Minibinder design against a HypC/HybG/HupF family chaperone

A methionine on a short loop between two strands is the landmark of this site, ringed by side chains from two helices of the binder. It belongs to a HypC/HybG/HupF family hydrogenase formation chaperone from the candidate phyla of Bacteria, and the binder is a 70-residue helical minibinder. All structures here are computed, and every effect on binding is a judgment drawn from a prediction model's rating of the interface, with nothing measured.

Target sequence: MDNKNSMCLAIPGKIIKLNGMEALIEYPGENRKAFLGDDVKAKLGDYVLVQMGVVIRKLTSRQAKASLQAWTKPQDNLPVTTT

Starting binder: SSFTEENLREIKKYYRVFVKEAKKHGLSDSLVESFKRGIREQKLSGMNPEEFLRILRFPMKKFLRYLEKS

In silico complex, binder last:
Amino acid sequence: MDNKNSMCLAIPGKIIKLNGMEALIEYPGENRKAFLGDDVKAKLGDYVLVQMGVVIRKLTSRQAKASLQAWTKPQDNLPVTTT
Amino acid sequence: SSFTEENLREIKKYYRVFVKEAKKHGLSDSLVESFKRGIREQKLSGMNPEEFLRILRFPMKKFLRYLEKS
């Protein structure tokens, strides 16, 4: 389990609700609250990166697409196992 | 690489500060839980302690700076 590989925290999340300084972020299989400051100009529908419950930056559509594609690569489970 | 006592004390300090400031500014329990989950998940990822603290300090600075302004 290398720390260089992408983890859940590196997956972009989509803003689906905004309430004051808080955003609800949609991930595959769950939603999470995150703190959104005014230094990140993100709106409903935008993809963002979150670290430790804090939105740290907004992604462009190109950046979000590229990141999501990297996380959803076709599965190849025969050459790589957890043993 | 394992976390030193100094590393763990720094993480605990940021944890207490985040919870205190979130409560002071009326932020939701759900947000606090997101912070707690983020710490737990990042520690379980096997990230070395120095990288983990670097990643923790950045969002903490943003959070605290914003709350100072408001």
């Amino acid at each position: 389990m290398d720390n260089k590989n992408s983890m859940c925290l590196a997956i972009p999340g989509k803003i689906i609700k905004l309430n004051g300084m808080e955003a609800l972020i949609e991930y595959p299989g769950e939603n999470r609250k995150a703190f959104l400051g005014d230094d990140v100009k993100a709106k409903l529908g935008d993809y963002v990166l979150v670290q430790m419950g804090v939105v740290i930056r907004k992604l462009t559509s190109r950046q979000a697409k590229a990141s999501l594609q990297a996380w959803t690569k076709p599965q190849d489970n025969l050459p790589v196992t957890t043993t | 690489s394992s976390f030193t006592e100094e590393n763990l004390r720094e993480i605990k300090k940021y944890y207490r500060v985040f919870v205190k400031e979130a409560k002071k500014h009326g932020l939701s329990d759900s947000l606090v839980e997101s912070f707690k989950r983020g710490i737990r998940e990042q520690k379980l990822s096997g990230m070395n302690p120095e990288e983990f603290l670097r990643i923790l300090r950045f969002p903490m600075k943003k959070f605290l700076r914003y709350l100072e302004k408001s």

That methionine is target M52, and its starting partners are binder F35, I39 and Q42 on helix 2 and F52, L56 and P59 on helix 3. A second nonpolar patch, around target M21 and F35, meets binder L27, L31, F63, Y66 and L67. Salt bridges join binder R37, E41, K62 and K69 to target E30, R32, D39 and D38, respectively. Each design makes one or two swaps in the template, meaning the best binder so far, and is compared with it.

The first design carries Q42→Y, and predicted affinity stays about level. On helix 2, the glutamine and the tyrosine both rest against target M52. An aromatic ring is generally a good neighbor for methionine, but here it brings no evident advantage, and the starting binder remains the template.

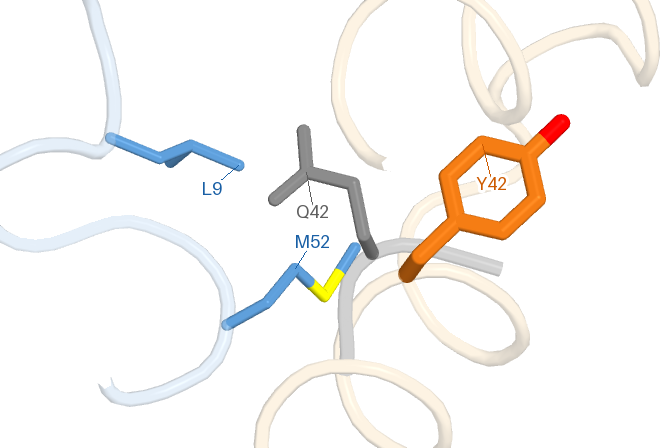
Q42→Y beside target L9 and M52, with the old side chain in gray, the new one in orange and target residues in blue. Throughout, dashed lines are the polar contacts of just the one model drawn; the discussion ignores those that don't recur across predictions.

F63→Y is predicted to diminish binding sharply. In the template, this helix 3 phenylalanine lies against target F35, whereas the tyrosine design cannot be placed on the target with confidence. The only addition is a hydroxyl, which suggests that the spot lacks either the room or a hydrogen-bond partner for it.

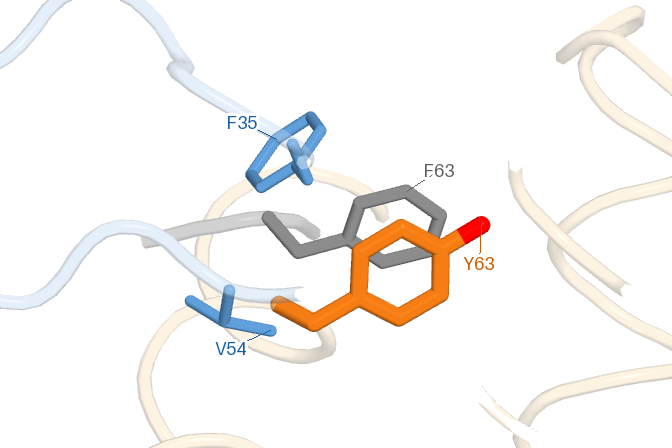
F63→Y, shown with target F35 and V54.

With L31→F, predicted affinity falls steeply. The helix 2 leucine nestles against target strand residues E22, K33, A34 and F35. No reliable complex emerges for the phenylalanine, and a likely reading is that a broad, rigid ring does not fit a space that leucine already fills.

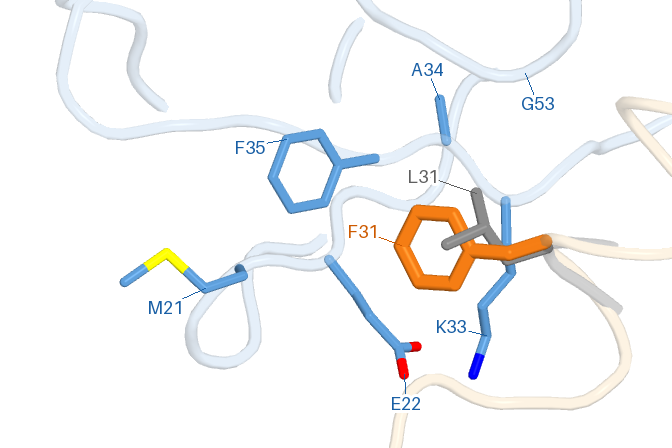
L31→F among target M21, E22, K33, A34, F35 and G53.

The binder swap F35→H brings a large fall in predicted affinity. The original ring reaches from helix 2 to target M52, and the histidine design has no trustworthy bound arrangement. Histidine is aromatic too, but smaller and much more polar, so it probably makes a poorer cover for the methionine.

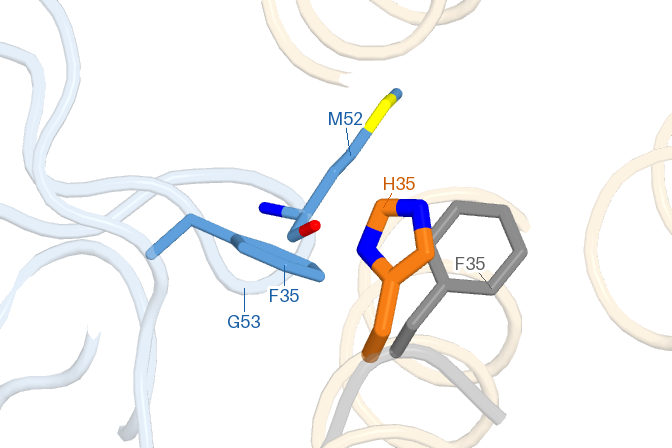
Binder F35→H near target F35, M52 and G53.

Together, F63→S and L67→Y are predicted to diminish binding greatly. Both original helix 3 residues touch target F35, and binder L67 also reaches target M21. Serine removes a ring from this patch while tyrosine adds bulk and polarity one turn away. The resulting complex is uncertain, and neither swap can be blamed alone.

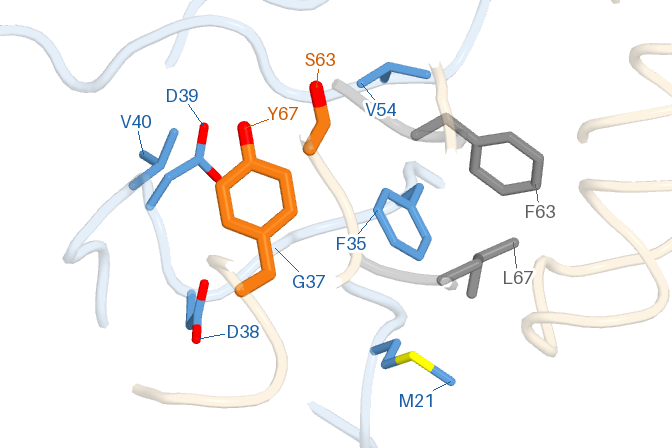
F63→S and L67→Y overlaid on the template's pose, with target M21, F35, G37, D38, D39, V40 and V54.

For binder F35→W, predicted affinity falls far below the template's. Tryptophan keeps the contact with target M52, adds a hydrogen bond to its backbone and reaches target G53, while binder S30 gains a hydrogen bond to target K33. These apparent gains do not explain the result, and they show that a design with more contacts can still fare worse.

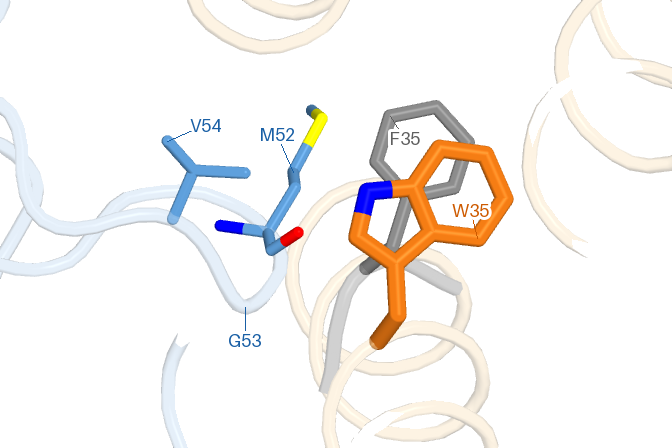
Binder F35→W with target M52, G53 and V54.

A design combining L27→R and Y66→T is predicted to diminish binding severely. Binder L27, in the loop before helix 2, covers target M21, E22 and F35, and binder Y66 on helix 3 spans target M21, F35, G37 and D38. Where the new side chains would sit is unclear. Adding a charge on one side of this patch and removing a ring from the other could each be costly.

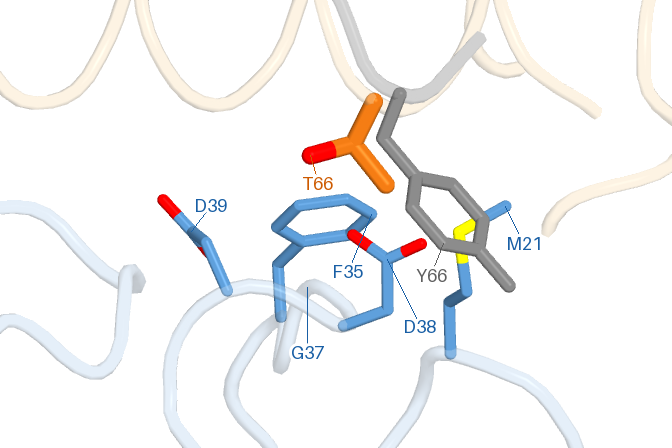
Y66→T beside target M21, F35, G37, D38 and D39.

Predicted affinity falls sharply with F52→Y. This helix 3 phenylalanine is part of the cluster around target M52, and the tyrosine design yields no dependable placement. As at binder position 63, a hydroxyl is the whole difference, perhaps because a polar group is expensive to bury among nonpolar neighbors.

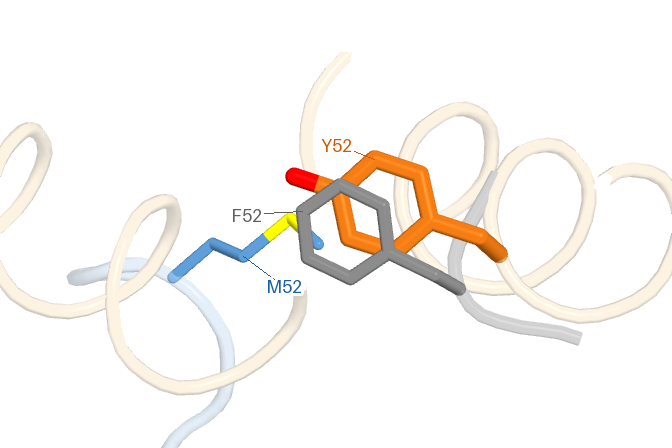
Binder F52→Y next to target M52.

Pairing binder F35→L with F52→E is predicted to diminish binding by a wide margin. The design removes two rings that flank target M52, and its bound position is unresolved. A carboxylate in this oily cluster is a plausible cause, although the smaller leucine may contribute as well.

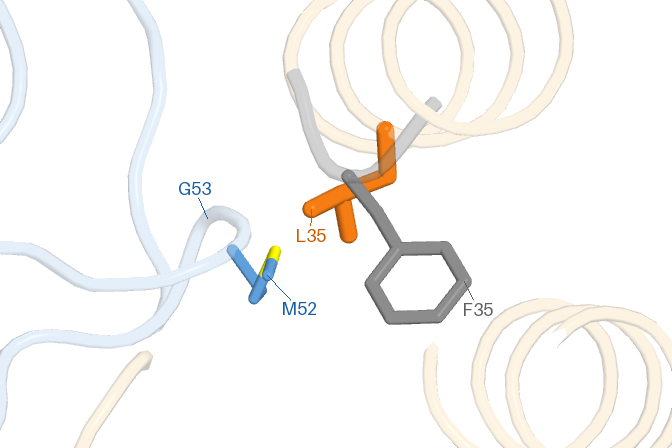
Binder F35→L superimposed on the template's pose, with target M52 and G53.

I55→K is predicted to boost binding. Before and after the swap, this helix 3 position leans on target Q51, and no new hydrogen bond or salt bridge accounts for the gain. Lysine may suit a polar neighbor better, since its long carbon chain can still make contact while its charged tip stays in water. This design becomes the template, and K55 is carried forward.

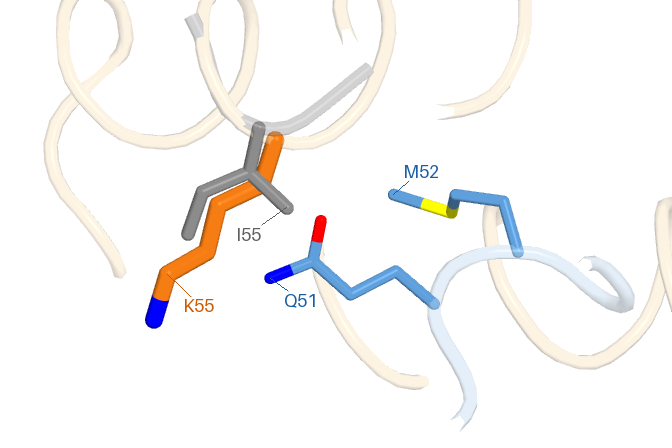
I55→K alongside target Q51 and M52.

On the new template, Q42→Y leaves predicted affinity essentially unchanged. Either side chain again touches target M52. The matching results in two backgrounds suggest that position 42 has room for a ring without needing one, and the template keeps its glutamine.

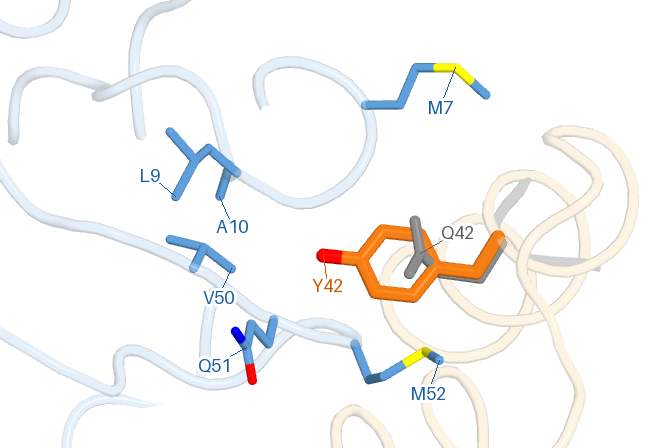
Q42→Y with target M7, L9, A10, V50, Q51 and M52.

S34→A makes predicted affinity fall steeply. The helix 2 serine forms a hydrogen bond to the backbone of target K33, while alanine can only rest against that residue. Contacts shift elsewhere too: binder L27 loses target M21, binder Y66 loses target G37, and binder K62 leaves target I56 for new contacts with target F35, D39 and the L36 backbone. The serine's hydrogen bond may therefore help hold the whole binder in register along the target strand.

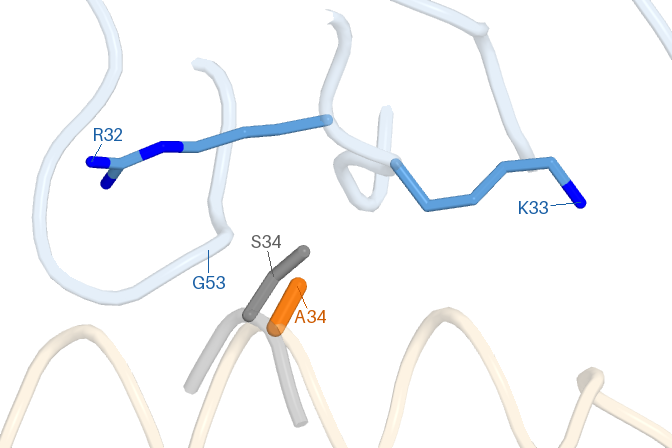
S34→A near target R32, K33 and G53.

The binder swaps F18→S and F35→Y are jointly predicted to diminish binding greatly. In the template, F18 on helix 1 only grazes target V54, and binder F35 presses on target M52. The new design gives no credible complex. Losing F18 might loosen the binder's own core, and the tyrosine might bring unwanted polarity to the methionine, but the two effects cannot be separated.

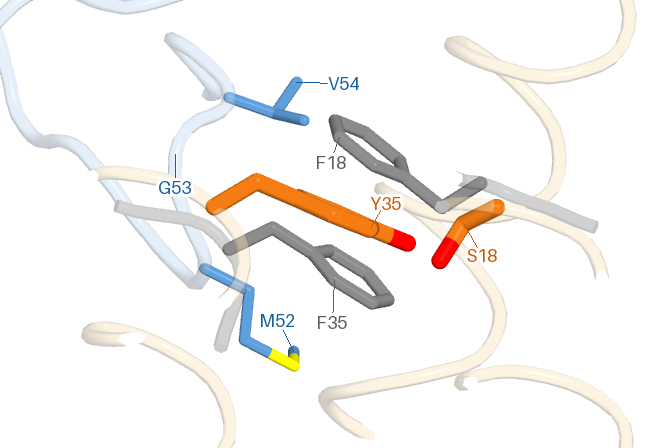
Binder F18→S and F35→Y with target M52, G53 and V54.

With L27→I, the fall in predicted affinity is large. The loop leucine fits against target M21, E22 and F35, whereas the isoleucine design cannot be positioned reliably. The two side chains match in size and are similarly nonpolar, so shape is the likely issue: isoleucine branches next to the backbone, which could alter the loop or its fit to the patch.

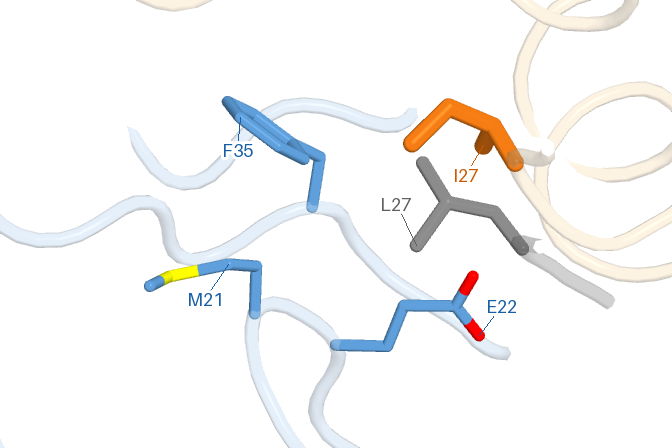
L27→I beside target M21, E22 and F35.

F58→I is predicted to diminish binding. From helix 3, the phenylalanine reaches target I56, while isoleucine loses that contact and merely brushes target Q51. The shorter side chain seems unable to span the gap to its nonpolar partner, and the template keeps F58.

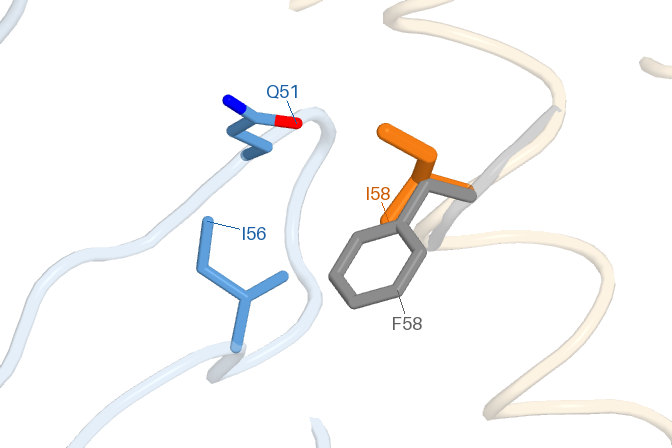
F58→I, shown with target Q51 and I56.

When G38→I and F58→S come together, predicted affinity falls sharply. Binder G38 on helix 2 sits just within reach of target M52, and binder F58 supplies the contact with target I56. The model settles on no convincing arrangement for this design. Isoleucine may crowd the methionine, and serine is probably too short to stand in for the ring, so either could be responsible.

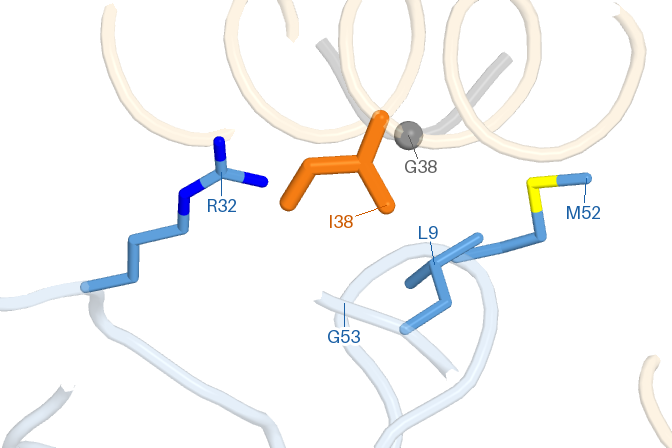
G38→I overlaid on the template's pose, with target L9, R32, M52 and G53.

L67→I has little effect on predicted affinity. Near the end of helix 3, leucine touches target M21 and F35, and isoleucine keeps only the latter. Binder S70 picks up target M21, while binder Y66 trades target M21 and D38 for contact and a hydrogen bond with target D39. The helix end appears able to compensate, but with no clear gain the template retains L67.

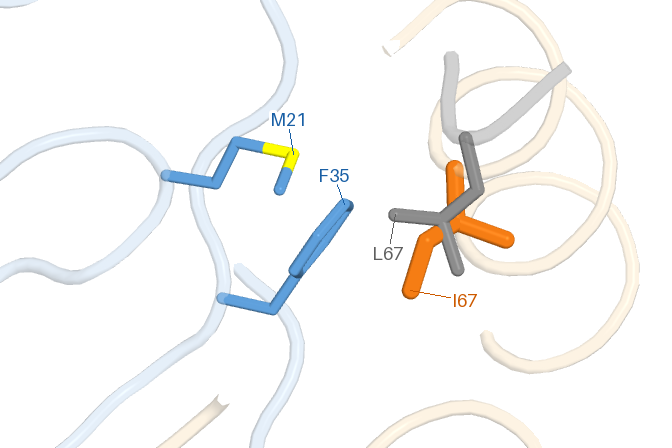
L67→I next to target M21 and F35.

A design with S34→P and I39→T is predicted to diminish binding severely. The original helix 2 residues provide the hydrogen bond to the target K33 backbone and a contact with target M52, and the contacts of their replacements are uncertain. Proline lacks the hydroxyl and tends to disrupt a helix, while threonine is smaller and more polar than isoleucine. The alanine result makes position 34 a suspect, without clearing position 39.

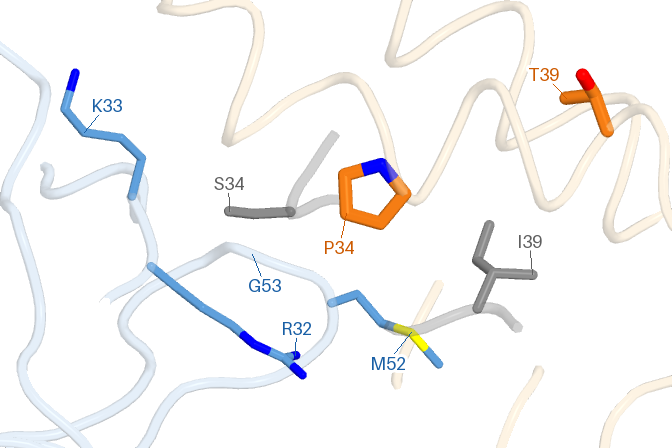
S34→P and I39→T superimposed on the template's pose, with target R32, K33, M52 and G53.

With R37→L and P59→V, predicted affinity rises. On helix 2, the arginine forms a salt bridge with target E30 but also lies against the like-charged target R32. Leucine gives up the bridge and keeps the R32 contact without the repulsion. On helix 3, valine touches target Q51, M52 and V54 just as proline does, and it restores a backbone NH that may steady the helix. Either swap or both could account for the gain, and both are carried forward.

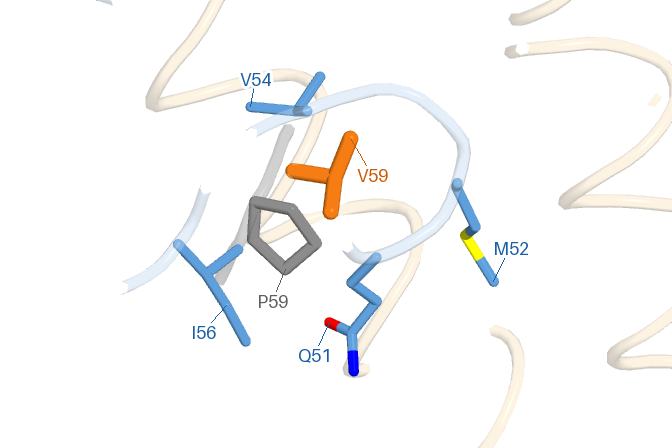
P59→V among target Q51, M52, V54 and I56.

That design is the best overall. It differs from the starting binder by R37→L, I55→K and P59→V, its predicted affinity is far higher, and its interface is modelled with confidence.

Final binder: SSFTEENLREIKKYYRVFVKEAKKHGLSDSLVESFKLGIREQKLSGMNPEEFLRKLRFVMKKFLRYLEKS

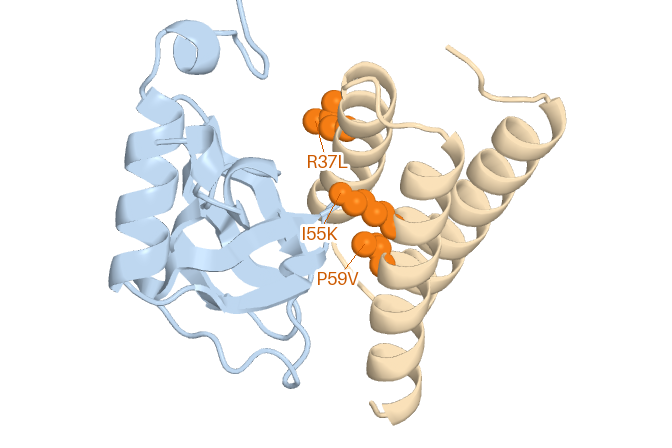
The whole final complex, with the target in pale blue, the binder in pale orange and the changed side chains L37, K55 and V59 as orange spheres.

The predictions favor a binder that covers two nonpolar patches with closely fitted side chains. Around target M52, that means phenylalanine at binder positions 35 and 52, accompanied by aliphatic I39, L56 and V59, with F58 long enough to reach target I56. Around target M21 and F35, it means leucine at binder positions 27 and 31 and phenylalanine at 63, with Y66 alongside. Between the patches, serine is favored at binder position 34, where it can hydrogen-bond to the target K33 backbone.

There is more freedom elsewhere in the binder. Position 42 accepts glutamine or tyrosine, position 67 accepts leucine or isoleucine, and lysine is preferred to isoleucine at 55, beside target Q51. The best design also sets an uncharged L37 against target R32 and keeps salt bridges from binder E41 and K62 to target R32 and D39. The predictions argue against adding hydroxyls to the rings at binder positions 52 and 63, putting a larger or more polar ring at 35, enlarging 31, changing the branching at 27, shortening 58 or removing the hydroxyl at 34.